# Substitutions in a minibinder against a NarL/FixJ response regulator

The target was a NarL/FixJ family DNA-binding response regulator from Streptomycetaceae, with REC and HTH domains.

Target sequence: MGTQPNSAGLHVALIIQNTIHRYGIEGMIRSLDGISSVHSANFGVDEIRTWERRQFDAVLASADDLATDDARDAIRGLCGRGMRVLLLVDGPDGLDVPWLAQSGAQGFVDWAGLEPRILADAVTDVTAGKFYVSATLARRLLGRAGPNPLDSAQPWGPAGATLTPRELQVLRLVAQGLSNKQVSRQLQISEHGVKRLVGNVLAKLNCPNRTLAVVRAMEDGLLAV

Starting binder sequence: DDELPFSVEIKGLFYKEVKGGKILFIIFDFEGDLYVFTVNADKYPKKAEKLVKLTLKFLKNKTLRAFFMFLLNLVIIRKSKN

Here is the predicted structure of the unmutated complex.
């Protein structure tokens, strides 16, 4: 049977200033199998700079508490020394994406919708040296990149336009090479309805030769540079 | 590794001449939803080249880190307003 390093558990540090948030995360972390210690206090930047790479198997930090250049430099320093940092990202103002890209963190999770299962998966991966990002955070980033009304000012661009679930179904079937008749049977709608949905998809994607280009790109699944 | 924690597949990466210029198209499926992103390559040639490189890096490596870097840069490039 595989190794069981229960007596050599993991050590985790928290950089979370909000006391309620810190208590909640600490409770979730302590409930995980294999955690030996949770180092939890209101750490200052000067103290964080003293941490050595082997002191902790992971450092969990709230991005909201890393708003200053000094704090962000300290985190980059930790990551540069090999410390595995998991950033908890939040904020009604959204994500500071340039910082996330530059942080060097081993993982990222969204505070919004954070559940014990997600945190457990993230901590498990990060302490094992794997990169982690939650599906909720990935979807939030896609939302910021896509439907932005200001970006819809491009003369042909579908940026900021999202296909409805029905329009997406139609696009997938068309990309598989199905005729409007075959699509109408599969989705159980009229051929007229299919033509209208295809027209909507073309308009939203602003692709005058979209069907040919999309079908070819999807068939290749690769570069058309 | 080869098991991402969510479903993502690049469906297309190509340039097309349209009304308005030469446009880079990036098409991918994420968790069953199809996304189409575009960059005017005549207006923003360096941004288009960067996105192509990042997309190719994800296609080659198929790692979560490569996908995340692609997403972050997609947001950064889209946020670059005049």
């Amino acid at each position: 049977m595989g190794t069981q390093p229960n007596s050599a558990g993991l050590h985790v540090a928290l950089i979370i200033q909000n006391t309620i948030h810190r208590y909640g995360i600490e409770g979730m972390i302590r409930s995980l199998d294999g955690i030996s210690s949770v180092h939890s206090a209101n750490f200052g930047v000067d103290e964080i700079r003293t941490w050595e790479r082997r002191q902790f198997d992971a450092v969990l930090a709230s991005a909201d508490d890393l708003a200053t250049d000094d704090a962000r430099d300290a985190i980059r320093g930790l990551c540069g020394r090999g410390m595995r940092v998991l950033l908890l990202v939040d904020g009604p103002d959204g994500l500071d994406v340039p910082w996330l890209a530059q942080s060097g963190a081993q993982g990222f999770v969204d505070w919004a919708g954070l559940e014990p299962r997600i945190l457990a998966d993230a901590v498990t991966d990060v302490t094992a040296g794997k990169f982690y990002v939650s599906a909720t955070l990935a979807r939030r980033l896609l939302g910021r990149a896509g439907p932005n009304p200001l970006d819809s000012a491009q003369p042909w661009g579908p940026a900021g336009a999202t296909l409805t679930p029905r329009e997406l179904q139609v696009l997938r079937l068309v990309a598989q090479g199905l005729s409007n008749k075959q699509v109408s049977r599969q989705l159980q709608i009229s051929e007229h309805g299919v033509k209208r949905l295809v027209g909507n998809v073309l308009a939203k994607l602003n692709c005058p030769n979209r069907t040919l280009a999309v079908v070819r790109a999807m068939e290749d699944g690769l570069l058309a540079v | 590794d080869d098991e991402l924690p969510f479903s993502v597949e690049i469906k297309g990466l190509f340039y097309k001449e349209v009304k308005g210029g030469k446009i880079l198209f990036i098409i991918f499926d994420f968790e069953g939803d199809l996304y189409v992103f575009t960059v005017n390559a005549d207006k923003y040639p360096k941004k288009a080249e960067k996105l192509v490189k990042l997309t190719l890096k994800f296609l080659k490596n198929k790692t979560l880190r490569a996908f995340f870097m692609f997403l972050l840069n997609l947001v950064i490039i889209r946020k670059s307003k005049n």

Every structure and outcome below came from a prediction, and none was measured at the bench.

## Trial 1: P5F+F6R

For the P5F+F6R variant, predicted affinity held steady. In a binder loop, F6 had rested against target V133, A135 and A138, and P5 had grazed V133; neither replacement kept a stable contact. The pose shifted, adding a salt bridge from binder E31 to target R139 and a hydrogen bond from binder R65 to target Q106, which may have compensated. The starting design was retained.

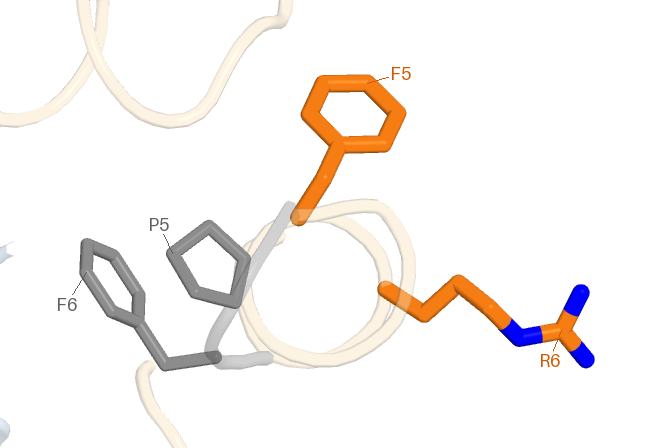
P5F+F6R, with the old binder overlaid on the new pose, old side chains gray and new ones orange; target residues, blue elsewhere, were too distant to draw. Dashes in these pictures mark polar contacts in a single prediction; some don't hold up in repeat predictions, and the text doesn't count them.

## Trial 2: I23V+L72V

Within the binder, I23V+L72V greatly increased predicted affinity. Helical L72 had touched target V97, L100, A101 and L141, and V72 kept all but L100. Binder strand position 23 lost target W156, while the shifted pose brought binder F67 against target A138. A shorter side chain may have seated the helix better, although neither substitution was tested alone. Both were carried forward.

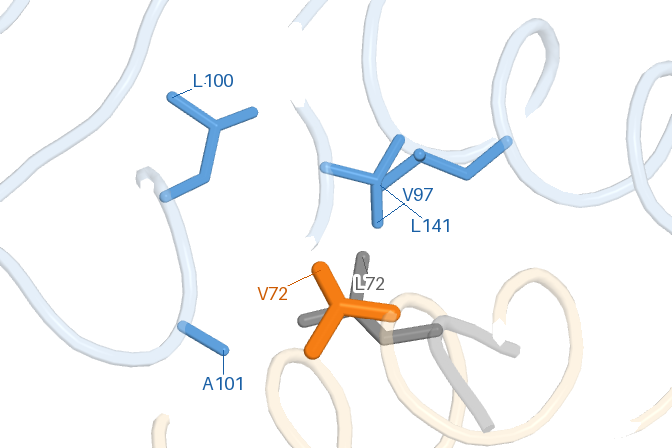
L72V beside target V97, L100, A101 and L141.

## Trial 3: E17W+F28G

The model suggested that E17W+F28G left affinity far lower than before, and the binder could not be placed reliably. Binder E17 had made no lasting target contact, whereas F28 had leaned on target L142. Glycine offers no side chain and suits strands poorly, so it may have weakened the binder's sheet. The pair was dropped.

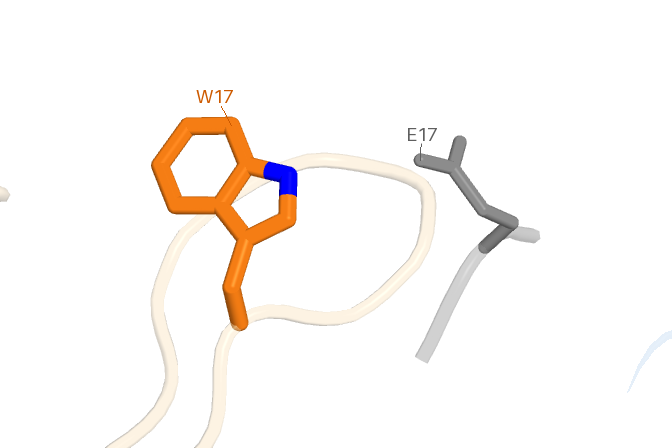
E17W overlaid on the earlier pose, with no target residue near enough to draw.

## Trial 4: F6P+L64Q

Introduced into the binder, F6P+L64Q roughly conserved predicted affinity. Position 6 lost target V133 and A135, and position 64 kept target F131 but released Y132 and V133. As in trial 1, the pose moved and binder E31 paired with target R139, again suggesting that the F6 ring was dispensable. Neither substitution was kept.

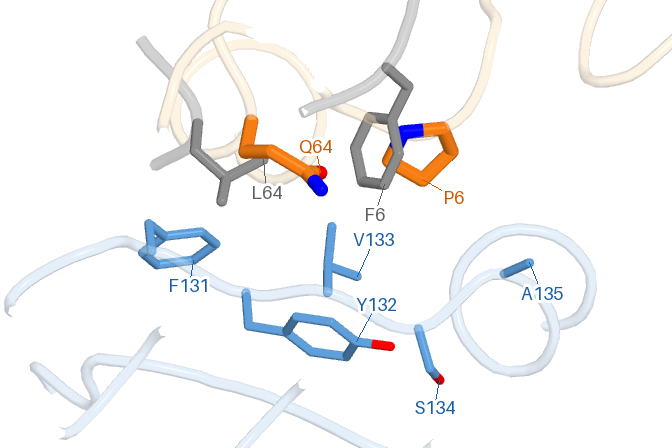
F6P+L64Q beside target F131, Y132, V133, S134 and A135.

## Trial 5: F6M+R65D

Weaker binding was computed for F6M+R65D, and it was set aside. Binder M6 still met target V133 and A135, and D65 still met target F131, but binder F67 lost target A138. Arginine can lie along an aromatic ring more favorably than a short, negative aspartate, which was one possible explanation.

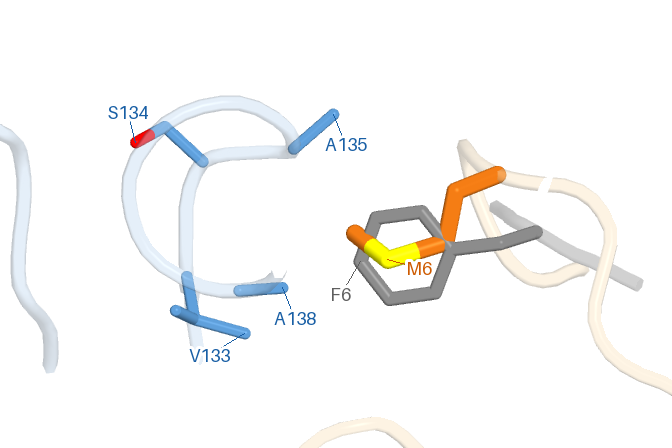
F6M beside target V133, S134, A135 and A138.

## Trial 6: Y35V+F68I

Applied to the best design so far, Y35V+F68I strongly disfavored predicted binding and left no dependable pose. Binder Y35 had covered target L142, and F68 had sat among target F108, F131, V133 and L141. Replacing both rings with smaller branched side chains probably left this hydrophobic surface underfilled. The variant was discarded.

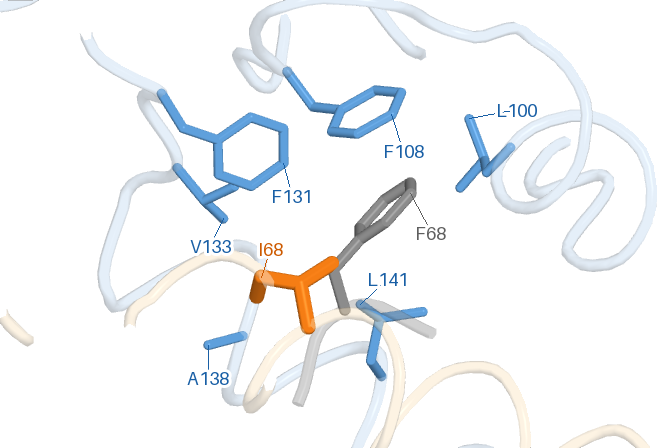
F68I among target L100, F108, F131, V133, A138 and L141.

## Trial 7: K11L+K43F

For K11L+K43F, modelled affinity stayed about level. Neither binder position, 11 in a strand or 43 in a loop, engaged the target consistently before or after, though binder F67 lost target A138. The added hydrophobic surface apparently found no partner and was not retained.

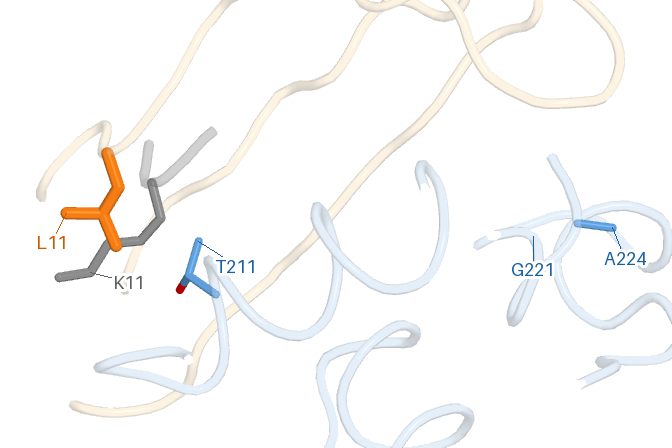
K11L with target T211, G221 and A224.

## Trial 8: F28V+L64F

The F28V+L64F change increased the binder's predicted affinity. Like the leucine before it, F64 contacted target F131, Y132 and V133, while V28 only brushed target L142, where F28 had packed. In the shifted pose, binder D2 hydrogen-bonded to the target F131 backbone and binder F67 left target A138. The redistributed bulk may have improved the overall fit, and this became the best design so far.

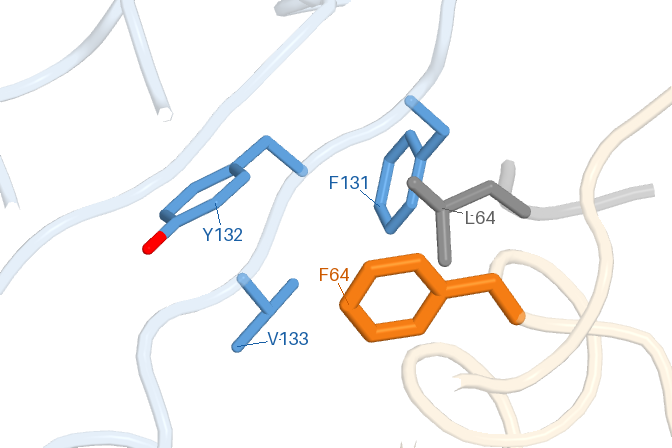
L64F beside target F131, Y132 and V133.

## Trial 9: L71M+K79Q

The model put affinity lower after L71M+K79Q, so neither was kept. Binder M71 retained leucine's contacts with target A138, L141 and L142, and Q79 hydrogen-bonded to the backbone of target R144, a residue K79 had only skimmed. Binder M69 gained target A101, but the D2 hydrogen bond disappeared. These mixed changes did not clearly explain the decline.

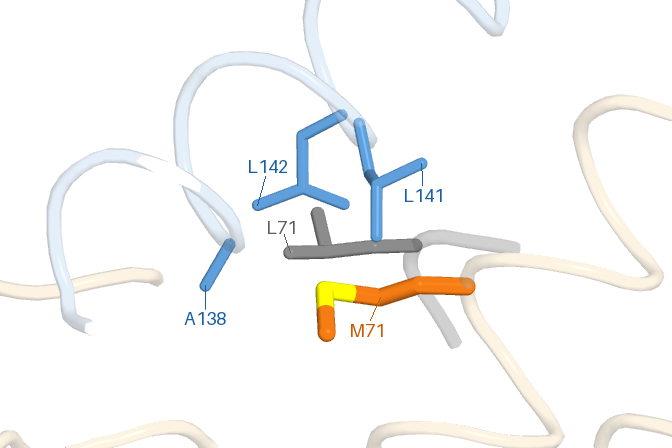
L71M beside target A138, L141 and L142.

## Trial 10: V28F+I76V

With V28F+I76V introduced, predicted affinity was severely compromised and the binder's placement became uncertain. Binder I76 had lain against target V97 and P98, and V28 had just reached target L142. Earlier designs had accommodated F28, so shortening I76 was a plausible cause, though the restored ring might have fitted poorly in this background. Both were rejected.

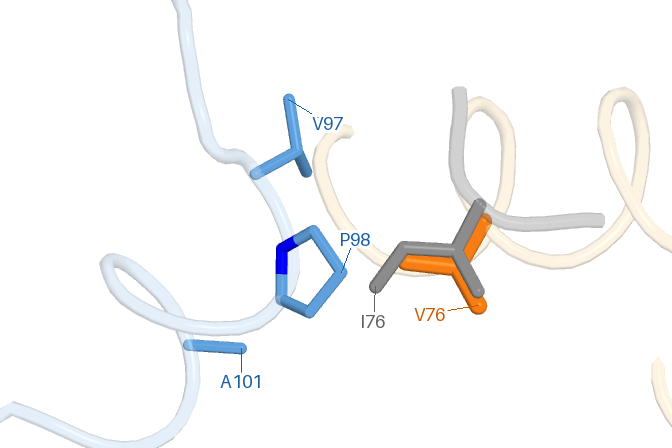
I76V beside target V97, P98 and A101.

## Trial 11: K16I+Y44T

Much weaker binding was computed for K16I+Y44T, with no trustworthy pose. Neither binder K16, in a strand, nor Y44, in a loop, had held a target contact, so the interface offered no explanation. An effect on the binder's own fold was possible. The pair was dropped.

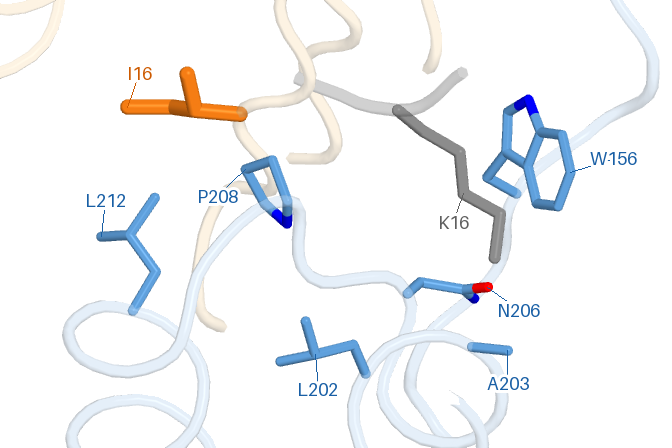
K16I overlaid on the earlier pose, with target W156, L202, A203, N206, P208 and L212.

## Trial 12: D2M+R65F

Applied to the best design so far, D2M+R65F disfavored modelled binding and was not kept. Methionine could not reproduce the hydrogen bond from binder D2 to the target F131 backbone. Binder F65 still touched F131, but the pose moved and neighboring F64 lost target Y132 and V133. Either loss could have contributed.

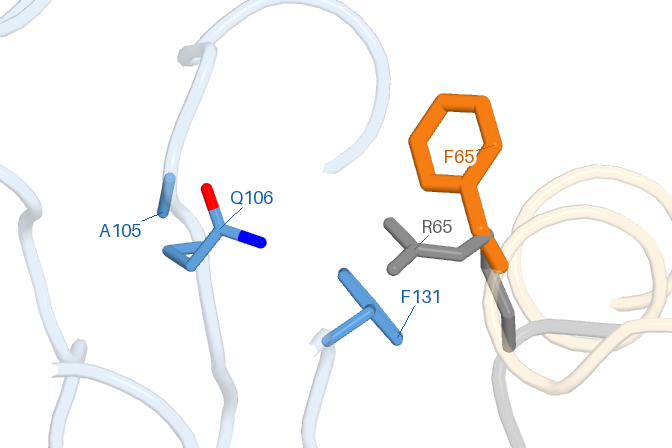
R65F beside target A105, Q106 and F131.

## Trial 13: Y35E+V36M

For Y35E+V36M, predicted affinity declined sharply. Binder Y35 had hydrogen-bonded to target R139 and rested on L142; glutamate did neither, despite a charge complementary to arginine. As the pose shifted, binder position 36 traded a glancing contact with target P147 for one with W156, and binder D2 lost its hydrogen bond. Together with trial 6, this suggested that the tyrosine mattered. The variant was discarded.

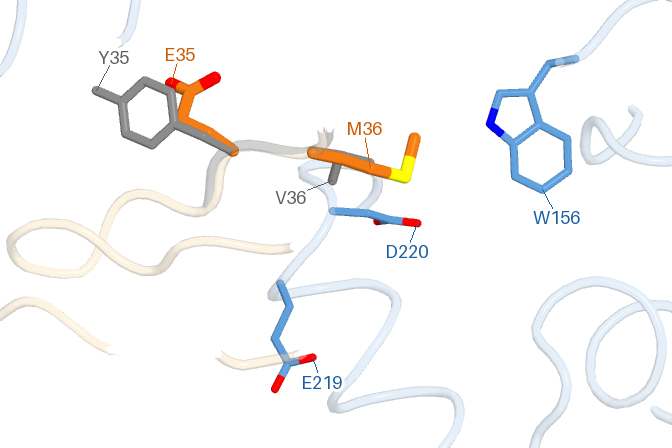
Y35E+V36M, with the old binder overlaid on the new pose, and target W156, E219 and D220.

## Trial 14: V28I+F64P

Within the binder, V28I+F64P raised predicted affinity. I28 still only grazed target L142, P64 kept just target F131, and the D2 hydrogen bond was lost. However, the new pose put binder Y35 against target P147 and gave binder T38 a backbone hydrogen bond with target N148. Proline is often tolerated at the start of a helix and isoleucine suits strands, so together they may have helped the sheet approach this target loop. Both were carried forward.

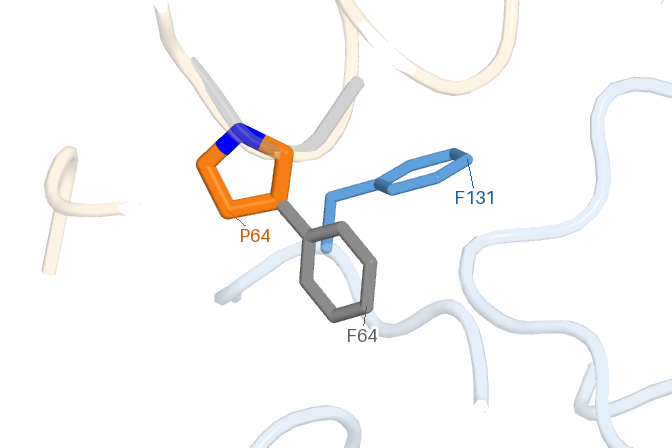
F64P beside target F131, with the old binder overlaid on the new pose.

## Trial 15: R65E+V72L

The model suggested that R65E+V72L left affinity lower than before. Binder L72 added target L100 and L141 to valine's V97 and A101, and E65 stayed on target F131. The pose shifted, with binder F68 gaining target L137 and T38 losing its packing against target N148. The result fitted both a preference for valine, as in trial 2, and a cost for replacing arginine, as in trial 5. Neither substitution was retained.

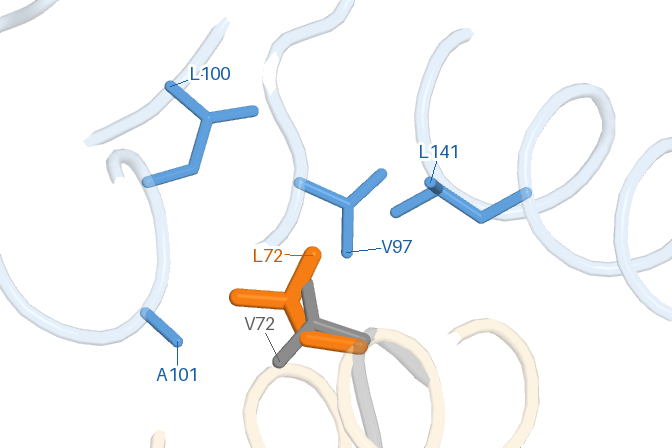
V72L beside target V97, L100, A101 and L141, with the old binder overlaid on the new pose.

## Trial 16: I10Y+K16I

Introduced into the binder, I10Y+K16I compromised predicted affinity and was set aside. Neither strand position contacted the target steadily in either design. Yet the pose moved: binder Y35 and F37 lost target P147, and V36 lost its backbone hydrogen bond to target N148. The substitutions may have acted indirectly through the binder's sheet.

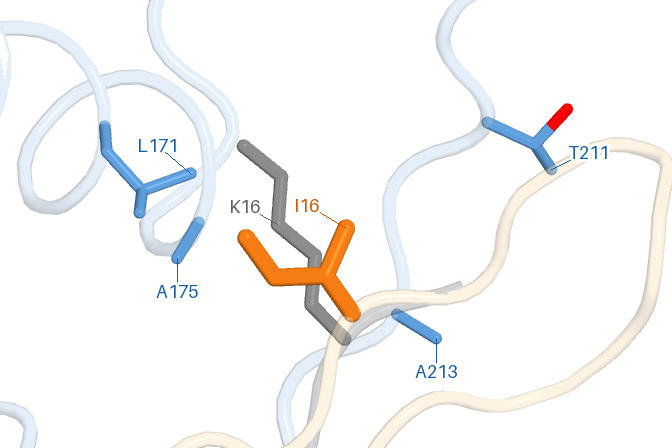
K16I, with the old binder overlaid on the new pose, and target L171, A175, T211 and A213.

## Final design: I23V+F28I+L64P+L72V

The best design overall came from trial 14, building on trials 2 and 8. Its predicted binding was far better than that of the start, and its interface was modelled with confidence.

Final binder sequence: DDELPFSVEIKGLFYKEVKGGKVLFIIIDFEGDLYVFTVNADKYPKKAEKLVKLTLKFLKNKTPRAFFMFLVNLVIIRKSKN

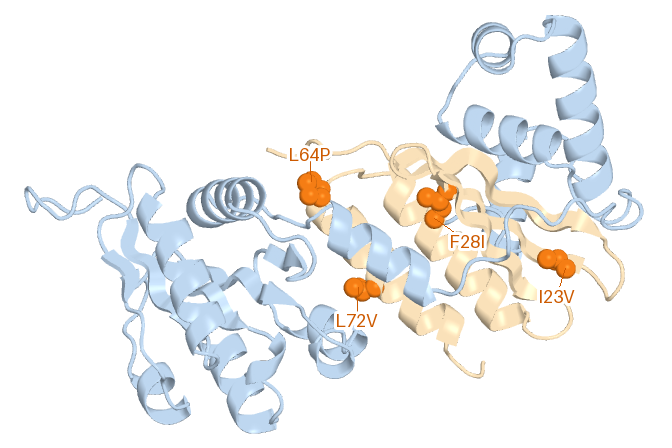
The final complex, with the target pale blue, the binder pale orange and side chains differing from the start as orange spheres.

## What the predictions favored

The predictions favored a hydrophobic binder helix face: aromatic F68 among target L100, F108, F131, V133 and L141, L71 against A138, L141 and L142, and branched V72, V75 and I76 around V97. At the helix ends, binder R65 lay against target F131 and R78 hydrogen-bonded to the backbone of target A145 and G146. Compact side chains at 64 and 72 did well despite touching less of the target.

On the binder's sheet, the favored design engaged target R139 through a D33 salt bridge and a Y35 hydrogen bond, covered target L142 with aromatic F30, Y35 and F37, and held target N148 through backbone hydrogen bonds involving V36 and T38. Valine or isoleucine suited binder position 28.

Because substitutions came in pairs, individual preferences remained inferences. With that caution, the predictions argued against removing the binder's rings at 35 and 68, replacing R65, shortening I76, or placing glycine at 28, methionine at 71 or leucine at 72. Hydrophobic replacements for lysines away from the interface brought no predicted benefit, and both variants containing K16I fared worse.